Q: What surface does this 64-residue minibinder cover on its target, a histidine-containing phosphotransfer protein from flowering plants?

A: Its two helices lie across a mostly helical patch with a hydrophobic centre and a largely acidic rim. Every structure and effect here is predicted, and nothing comes from a binding measurement.

Q: The target sequence is: MEARLLQRELMELTARVLEEGVLDKQFLEIQTLRDEDNPNFPAEVVALFFEDAQKLINELTKALQQGQNYVDFGKIGADAHQLKGSSASVGAKRITDLCIAFRGFCDQLNVEGCCGCLQQLHYEFSLTKNKLESIFKLEKQILAGGGMLPGM

The starting binder is: MSAEIAEIARQIIILLAIFDMVARRLRDNSDDPEERERIRSMLDRLRRYVLRTLRKYLEALAEQ

Computed backbone of the complex, before any changes:
């Protein structure tokens, strides 16, 4: 497949995820971390985010399974704060917004609200991961074909 | 502050936020030497980007 076709597909997918609010413009800033020596470095950074986010989401899930009277809101609030920071740094907008809402429910000691946010967080993490993996797969295909990525 | 200089400063803040995210992984992987070395390699790359970007910032300030 020609590099120009793949480059157009990459640009269109990126524009769509920005338009849909899955990612925000901070993701475009992440893409500027690449250079000729390390064209895949943004993908490496995002892969660490996926590992960090999955671990934190698993910890939130376990904490909320303790039952209402045993929920440690300090702990899950701190976990959500950490996830908010890392998601914001890579431009994962929907995840960042859910972390903000989750912390709001923690402040209210609202277990039901936290659980609802967590359910949405599982969904949005899977969606965001799928979109980012598609973007980076296209980038790898373009680079393997000898093409240039946008802004390189 | 010019728009160019403000943008370079924002890039530095972004890089430091990412550095913090990656550095926290050292605590989470304290017992895995291979993973710790991978994380240290990433931190060294980020440090290089920070220094390069900081130099651009200082050069831009010097030209005002």
């Amino acid at each position: 497949m020609e590099a120009r076709l793949l480059q157009r597909e990459l640009m269109e997918l990126t524009a769509r995820v920005l338009e849909e609010g899955v990612l925000d413009k901070q993701f475009l800033e992440i893409q500027t971390l690449r250079d000729e020596d390390n064209p895949n470095f943004p993908a490496e950074v995002v892969a660490l985010f996926f590992e960090d986010a999955q671990k934190l989401i698993n910890e939130l899930t376990k904490a909320l399974q303790q039952g209402q009277n045993y929920v440690d809101f300090g702990k899950i609030g701190a976990d959500a704060h950490q996830l908010k920071g890392s998601s914001a740094s890579v431009g994962a907008k929907r995840i960042t917004d859910l972390c903000i809402a989750f912390r709001g429910f923690c402040d209210q000691l609202n277990v039901e609200g936290c659980c609802g946010c967590l359910q949405q967080l599982h969904y949005e993490f899977s969606l965001t991961k799928n979109k980012l993996e598609s973007i980076f797969k296209l980038e790898k295909q373009i680079l393997a074909g000898g093409g240039m990525l946008p802004g390189m | 502050m010019s728009a160019e200089i403000a943008e370079i400063a924002r890039q530095i803040i972004i890089l430091l936020a990412i550095f913090d995210m990656v550095a926290r992984r050292l605590r989470d992987n304290s017992d895995d030497p291979e993973e710790r070395e991978r994380i240290r390699s990433m931190l060294d790359r980020l440090r290089r980007y920070v220094l390069r970007t900081l130099r651009k910032y200082l050069e831009a300030l010097a030209e005002q």

Suppose someone swaps R45W into the binder. Is that an upgrade for binding?

A: Arg45, on helix 2, rests against target Phe41 and forms a salt bridge with target Glu44. The swap is a predicted downgrade, so the starting design remains the reference, the best so far. The mutant cannot be placed reliably on the target, which leaves the cause uncertain.

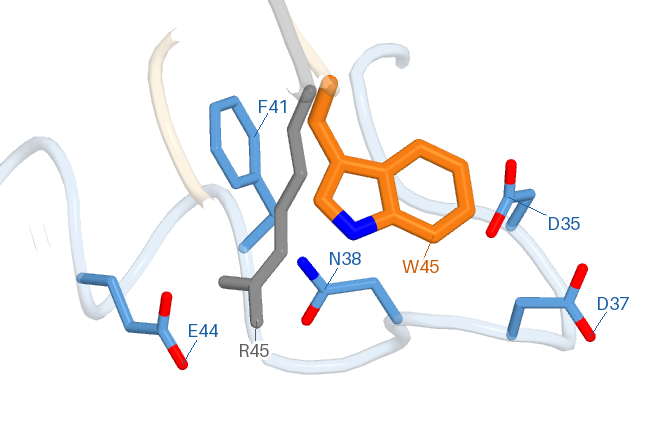
R45W beside target Asp35, Asp37, Asn38, Phe41 and Glu44, with the old side chain gray, the new one orange and target residues blue. The close-ups each come from a single predicted structure, whose polar contacts are dashed; the text counts only contacts that most of the models share.

Q: Will L15F let the binder engage the target more strongly?

A: Leu15, on helix 1, sits against target Leu33. The mutant is predicted to engage less strongly. Phe15 only grazes that leucine, and binder Tyr49 loses its packing against target Asp35 and Phe41. The ring probably fits poorly and disturbs its neighbours.

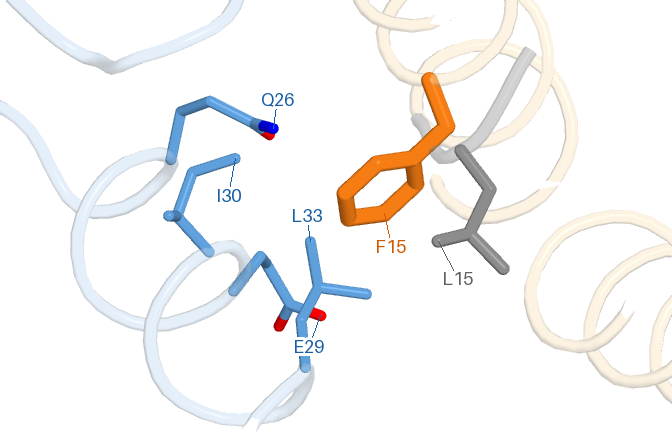
L15F with target Gln26, Glu29, Ile30 and Leu33.

Q: Good or bad for binding: R24H?

A: Arg24, on helix 1, leans on target Gln82. The predicted effect is neither good nor bad, and the swap is dropped. His24 hardly reaches that glutamine, suggesting the contact contributes little.

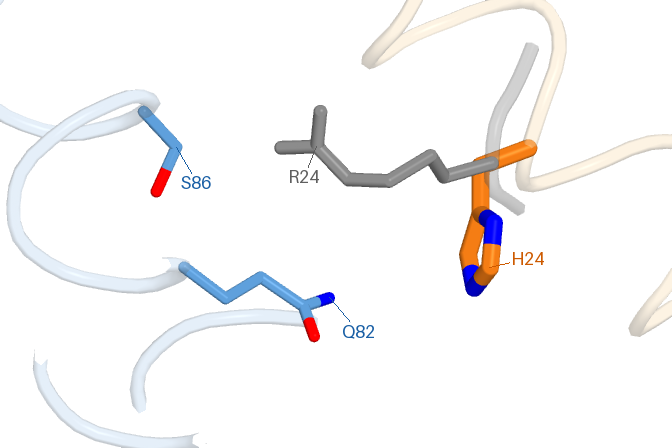
R24H with target Gln82 and Ser86.

Q: Relative to the reference, is Y49H a tighter or a looser binder?

A: Tyr49, on helix 2, touches target Leu33, Asp35 and Phe41, hydrogen bonding to Asp35 and the Leu33 backbone. The mutant is predicted to be tighter and becomes the reference. His49 keeps just the Leu33 packing, while binder Arg45 trades target Glu44 for salt bridges with target Asp35 and Asp37. The smaller ring may give the arginine access to that acidic loop.

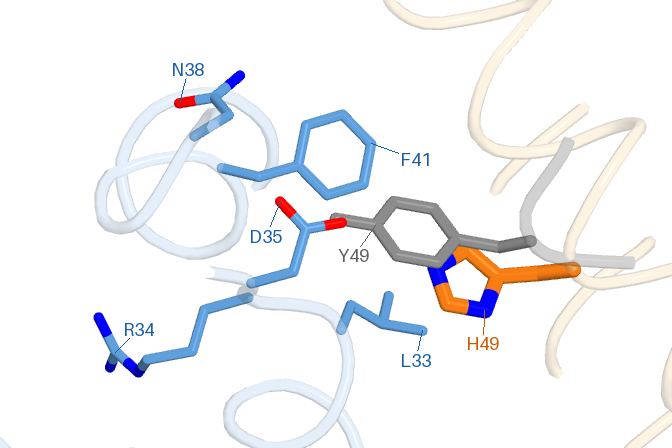
Y49H with target Leu33, Arg34, Asp35, Asn38 and Phe41.

Q: Would swapping in L15V be an upgrade?

A: Leu15 still lies against target Leu33. This is a large predicted downgrade. Val15 scarcely reaches it, and binder Arg45 loses its bridge to target Asp37. Since phenylalanine also does worse, leucine's length and shape seem to matter beyond hydrophobicity alone.

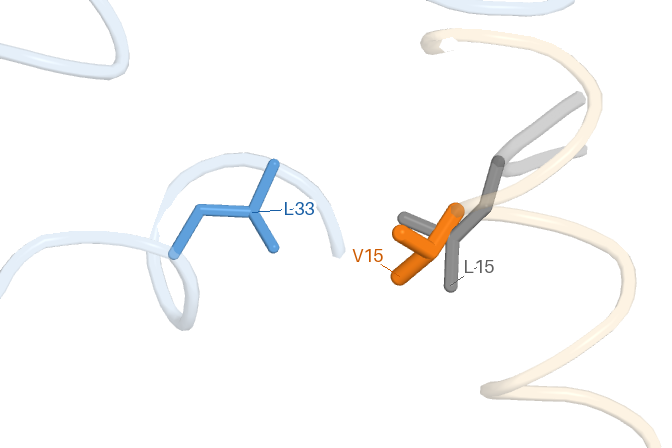
L15V with target Leu33.

Q: Will Q11L make the binder engage more strongly?

A: Gln11, on helix 1, only brushes target Glu29. Predicted engagement is far weaker. Leu11 skims target Glu29 and Thr32, and binder Ile14 gains contact with that glutamate. These contacts do not explain so large a loss.

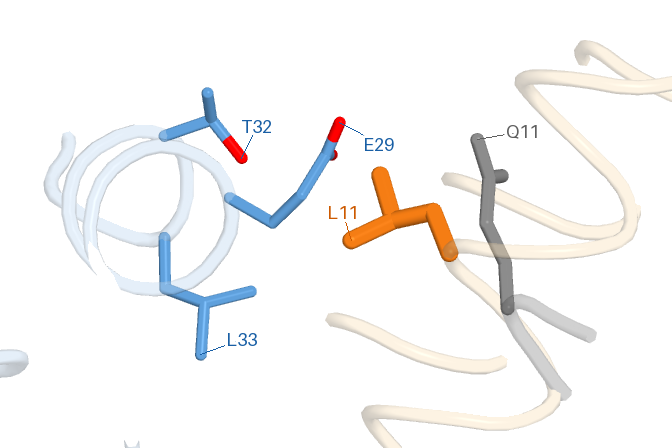
Q11L with target Glu29, Thr32 and Leu33.

Q: Is R38E good or bad for binding?

A: In this reference Arg38, on helix 2, lightly touches target Glu44 and Leu48. The swap is predicted to be bad. Glu38 finds no lasting contact, and its negative charge is probably unwelcome near the acidic rim.

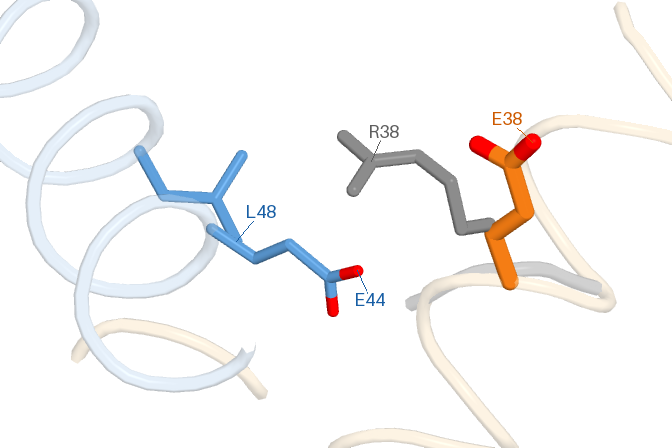
R38E with target Glu44 and Leu48.

Q: Is the L46F mutant tighter or looser than the reference?

A: Leu46, on helix 2, presses on target Phe41. The mutant is modelled as much looser. Phe46 keeps that contact, but binder Met42 comes away from target Phe41 and Val45, and binder Arg45 exchanges target Asp35 for Glu44. The added bulk may crowd the methionine off the hydrophobic centre.

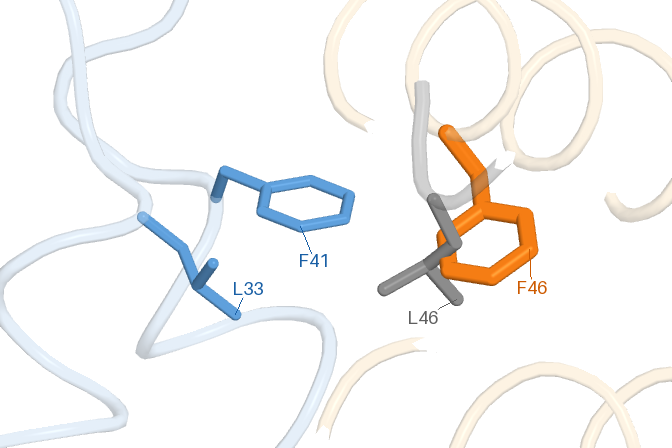
L46F with target Leu33 and Phe41.

Q: Suppose H49P goes in. Is that an upgrade?

A: His49 rests on target Leu33. The prediction is a steep downgrade. Pro49 hardly meets that leucine, and the bridge from binder Arg45 to target Asp37 disappears. Proline lacks the backbone hydrogen bond donor a helix uses, so it may also distort helix 2.

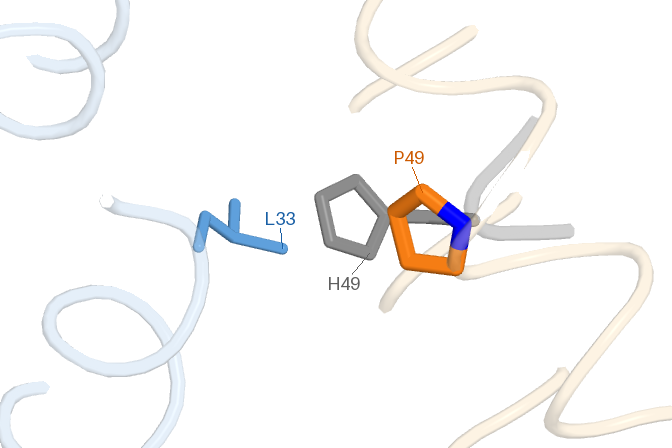
H49P with target Leu33.

Q: Does R25M let the binder hold on more strongly?

A: Arg25, on helix 1, lies along target Leu48 and Asp52, forming a salt bridge with the latter. The predicted hold is weaker. Met25 preserves the packing without the bridge, and binder Arg45 loses its links to the acidic loop. Despite contacts gained elsewhere, the missing charge appears costly.

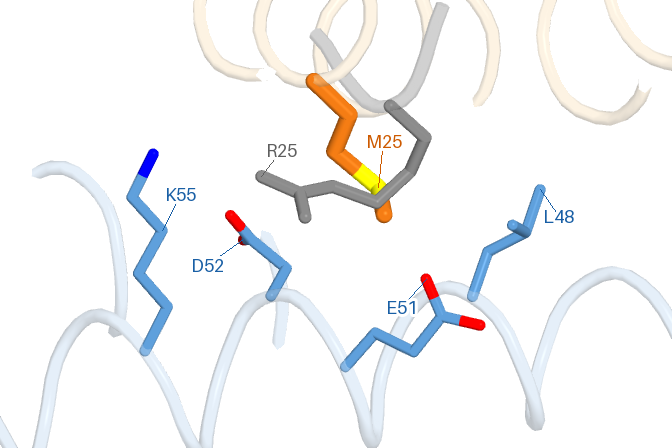
R25M with target Leu48, Glu51, Asp52 and Lys55.

Q: Good or bad for binding: I14N?

A: Ile14, on helix 1, sits against target Gln26. The swap is predicted to be good, and it joins Y49H in the reference. Asn14 keeps the packing and adds a hydrogen bond to that glutamine, while binder Met21 gains contact with target Leu48. An amide likely suits this polar edge better than a hydrocarbon.

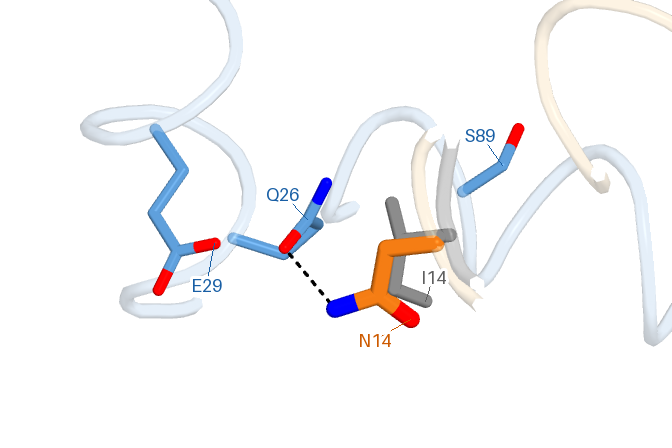
I14N with target Gln26, Glu29 and Ser89.

Q: Against that reference, is S41R tighter or looser?

A: Ser41, on helix 2, has no stable contact with the target. Predicted affinity matches the reference, so serine stays. Arg41 finds no partner either, and binder Arg45 loses its bridge to target Asp37 at no evident cost.

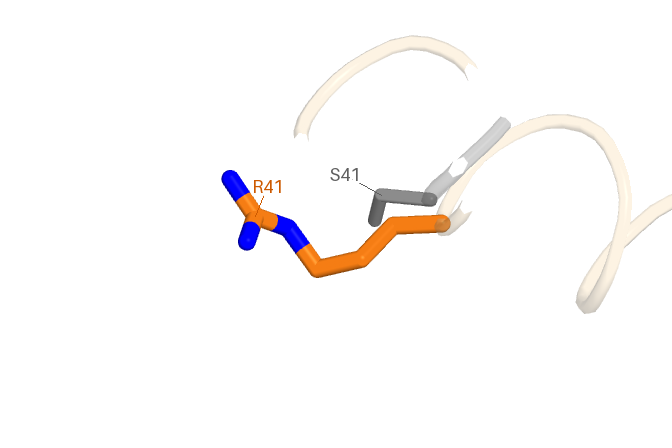
S41R, with no target residue near enough to draw.

Q: Suppose someone swaps in Q11F/R25W/E35K together. Is that an upgrade?

A: Gln11 grazes target Glu29, and Arg25 lies against target Leu48, Glu51 and Asp52, bridging to the last. Binder Glu35, on helix 2, sits near the like charge of target Glu51. The set is a large predicted downgrade. Phe11 settles on Glu29, Trp25 keeps Leu48 and Glu51 but loses Asp52, and Lys35 has no steady partner. The lost bridge may contribute, as with R25M, but no single swap can be blamed.

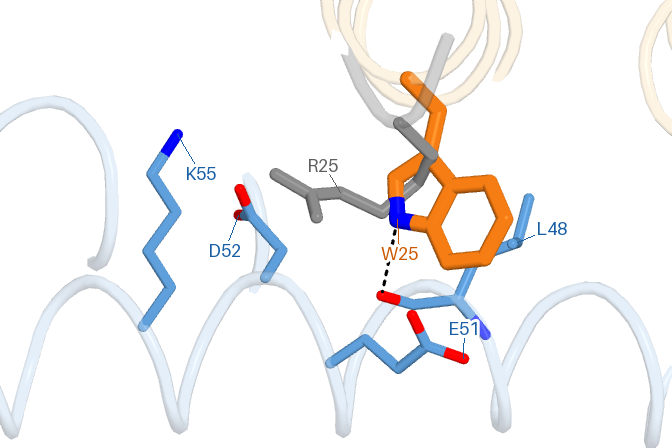
R25W with target Leu48, Glu51, Asp52 and Lys55.

Q: Will E35K/R45H/R48K let the binder engage more strongly?

A: Glu35 is still near target Glu51. Arg45 bridges to target Asp35 and Asp37 and touches target Asn38 and Phe41, while binder Arg48, also on helix 2, has no regular partner. The mutant is predicted to engage more strongly, and all three swaps enter the reference. Lys35 forms a salt bridge with Glu51, and Lys48 stays free. His45 keeps Phe41 and hydrogen bonds to the target Leu33 backbone, as binder His49 loses such a bond. Turning repulsion into attraction plausibly helps, though the credit belongs to the set.

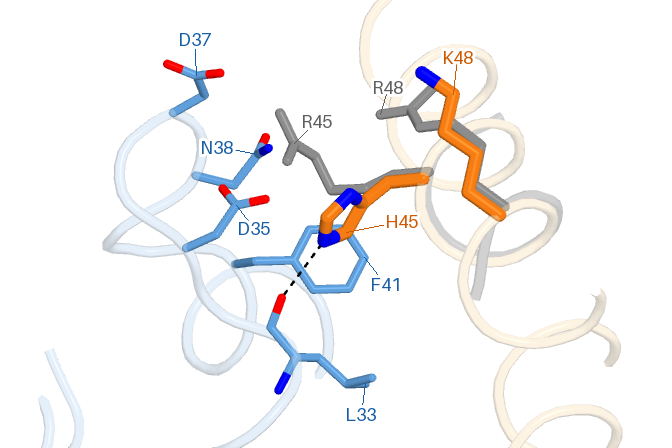
R45H/R48K with target Leu33, Asp35, Asp37, Asn38 and Phe41.

Q: Is Q11F/R25W/R38I good or bad for binding?

A: Gln11 and Arg38 just brush target Glu29 and Glu44 respectively, and Arg25 retains its packing and its bridge to target Asp52. The predicted effect is very bad. Phe11 rests on Glu29, Trp25 loses Asp52, and Ile38 makes no lasting contact. Binder Met21 and Asp28 also lose packing against target Leu48 and Lys55 respectively. Both mutants containing Q11F/R25W fare far worse, which casts suspicion on that pair without separating its members.

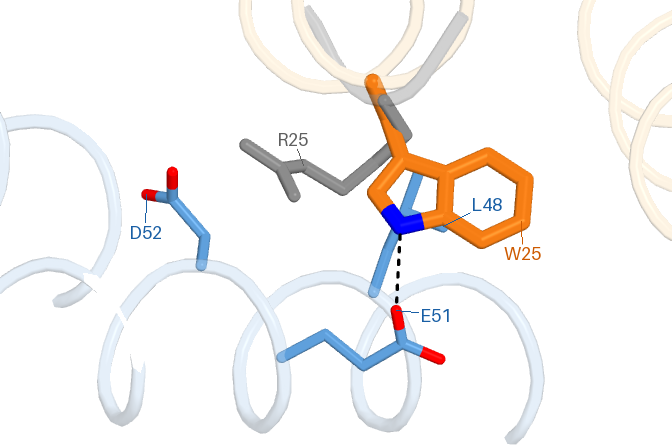
R25W with target Leu48, Glu51 and Asp52.

Q: Is E7D/R10M/I39N a tighter or a looser binder than the reference?

A: On helix 1, Glu7 sits near the like-charged target Glu29, with which Arg10 forms a salt bridge. Ile39, on helix 2, touches target Leu48. Computed affinity is about level, so the reference stands. Asp7 grazes target Lys25, while Met10 and Asn39 have no steady partners. Relief of repulsion may offset the lost contacts.

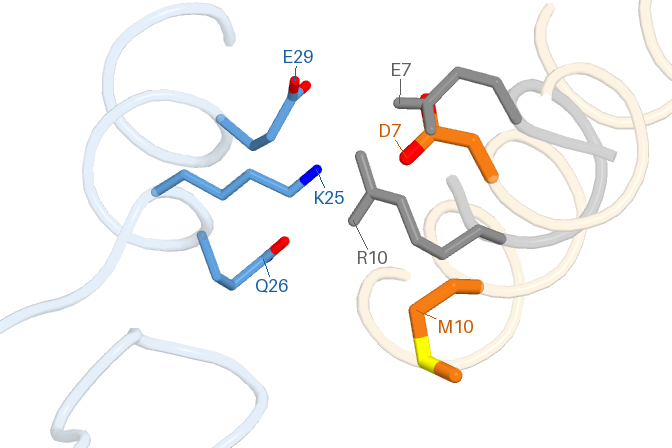
E7D/R10M with target Lys25, Gln26 and Glu29.

Q: Would R10D alone be an upgrade?

A: Arg10 pairs with target Glu29. The prediction is more of a wash, and arginine stays. Asp10 makes no stable contact, but binder Glu7 is also no longer close to that glutamate. The bridge may be worth little, or the two changes may cancel.

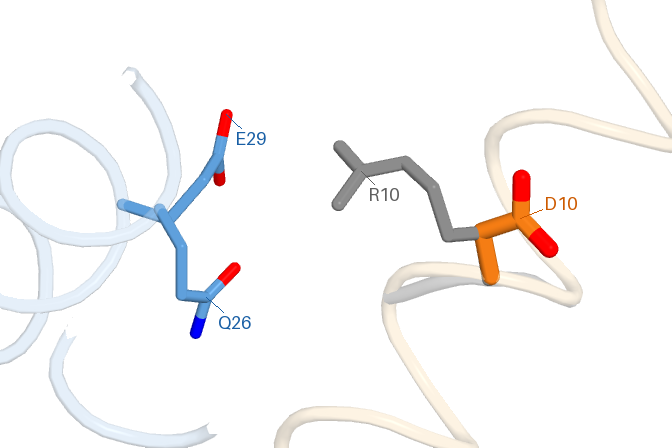
R10D with target Gln26 and Glu29.

Q: Will S41R let the current reference engage more strongly?

A: Ser41 still lacks a target partner. The mutant is expected to engage about as strongly and is not kept. Arg41 again holds nothing, although binder His45 gains contact with target Asn38. Extra positive charge seems to achieve little at this position.

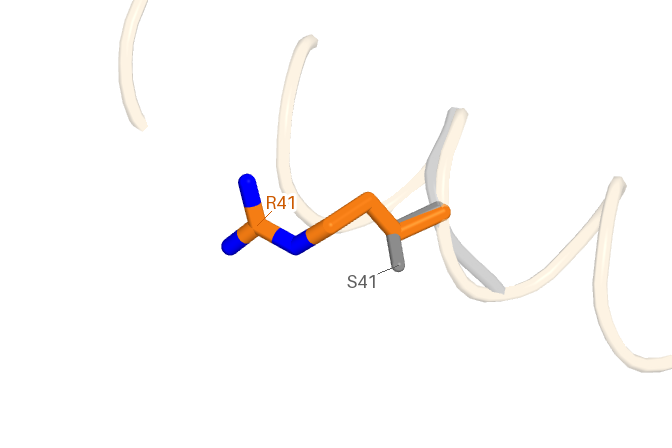
S41R, with no target residue within drawing range.

Q: Which design comes out best overall?

A: The one carrying I14N/E35K/R45H/R48K/Y49H. It is predicted to bind far better than the start, and its interface is modelled with confidence.

Its sequence is: MSAEIAEIARQIINLLAIFDMVARRLRDNSDDPEKRERIRSMLDHLRKHVLRTLRKYLEALAEQ

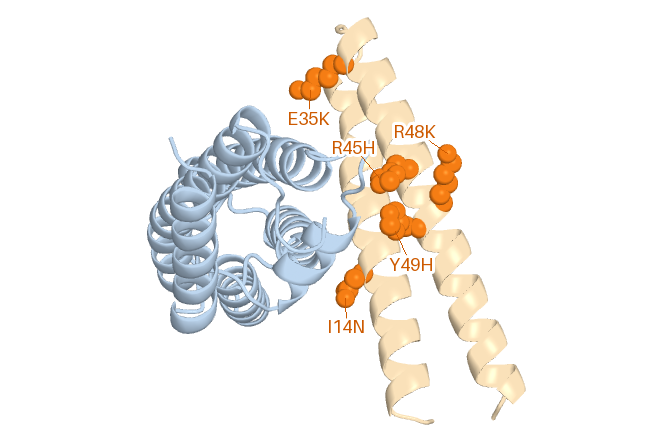
The whole final complex, with the target pale blue, the binder pale orange and side chains that differ from the start as orange spheres.

Q: What does this target want from a binder?

A: The predictions favor closely fitted aliphatic side chains in the centre: binder Leu15 on target Leu33, and binder Leu46 on target Phe41. Binder Ile18, Met21, Val22 and Met42 complete that hydrophobic face, though no swap tests them.

Around it they favor matched polar partners: Asn14 for target Gln26, Arg25 for target Asp52, and histidine at binder position 49 against target Leu33. Lys35 facing target Glu51 and His45 at the target Leu33 backbone are supported only as a set with Lys48. Binder positions 10, 24 and 41 tolerate the swaps tried.

They disfavor phenylalanine at binder positions 15 and 46, valine at 15, tryptophan at 45, proline at 49, a negative charge at 38, and hydrophobic replacements for Gln11 or Arg25.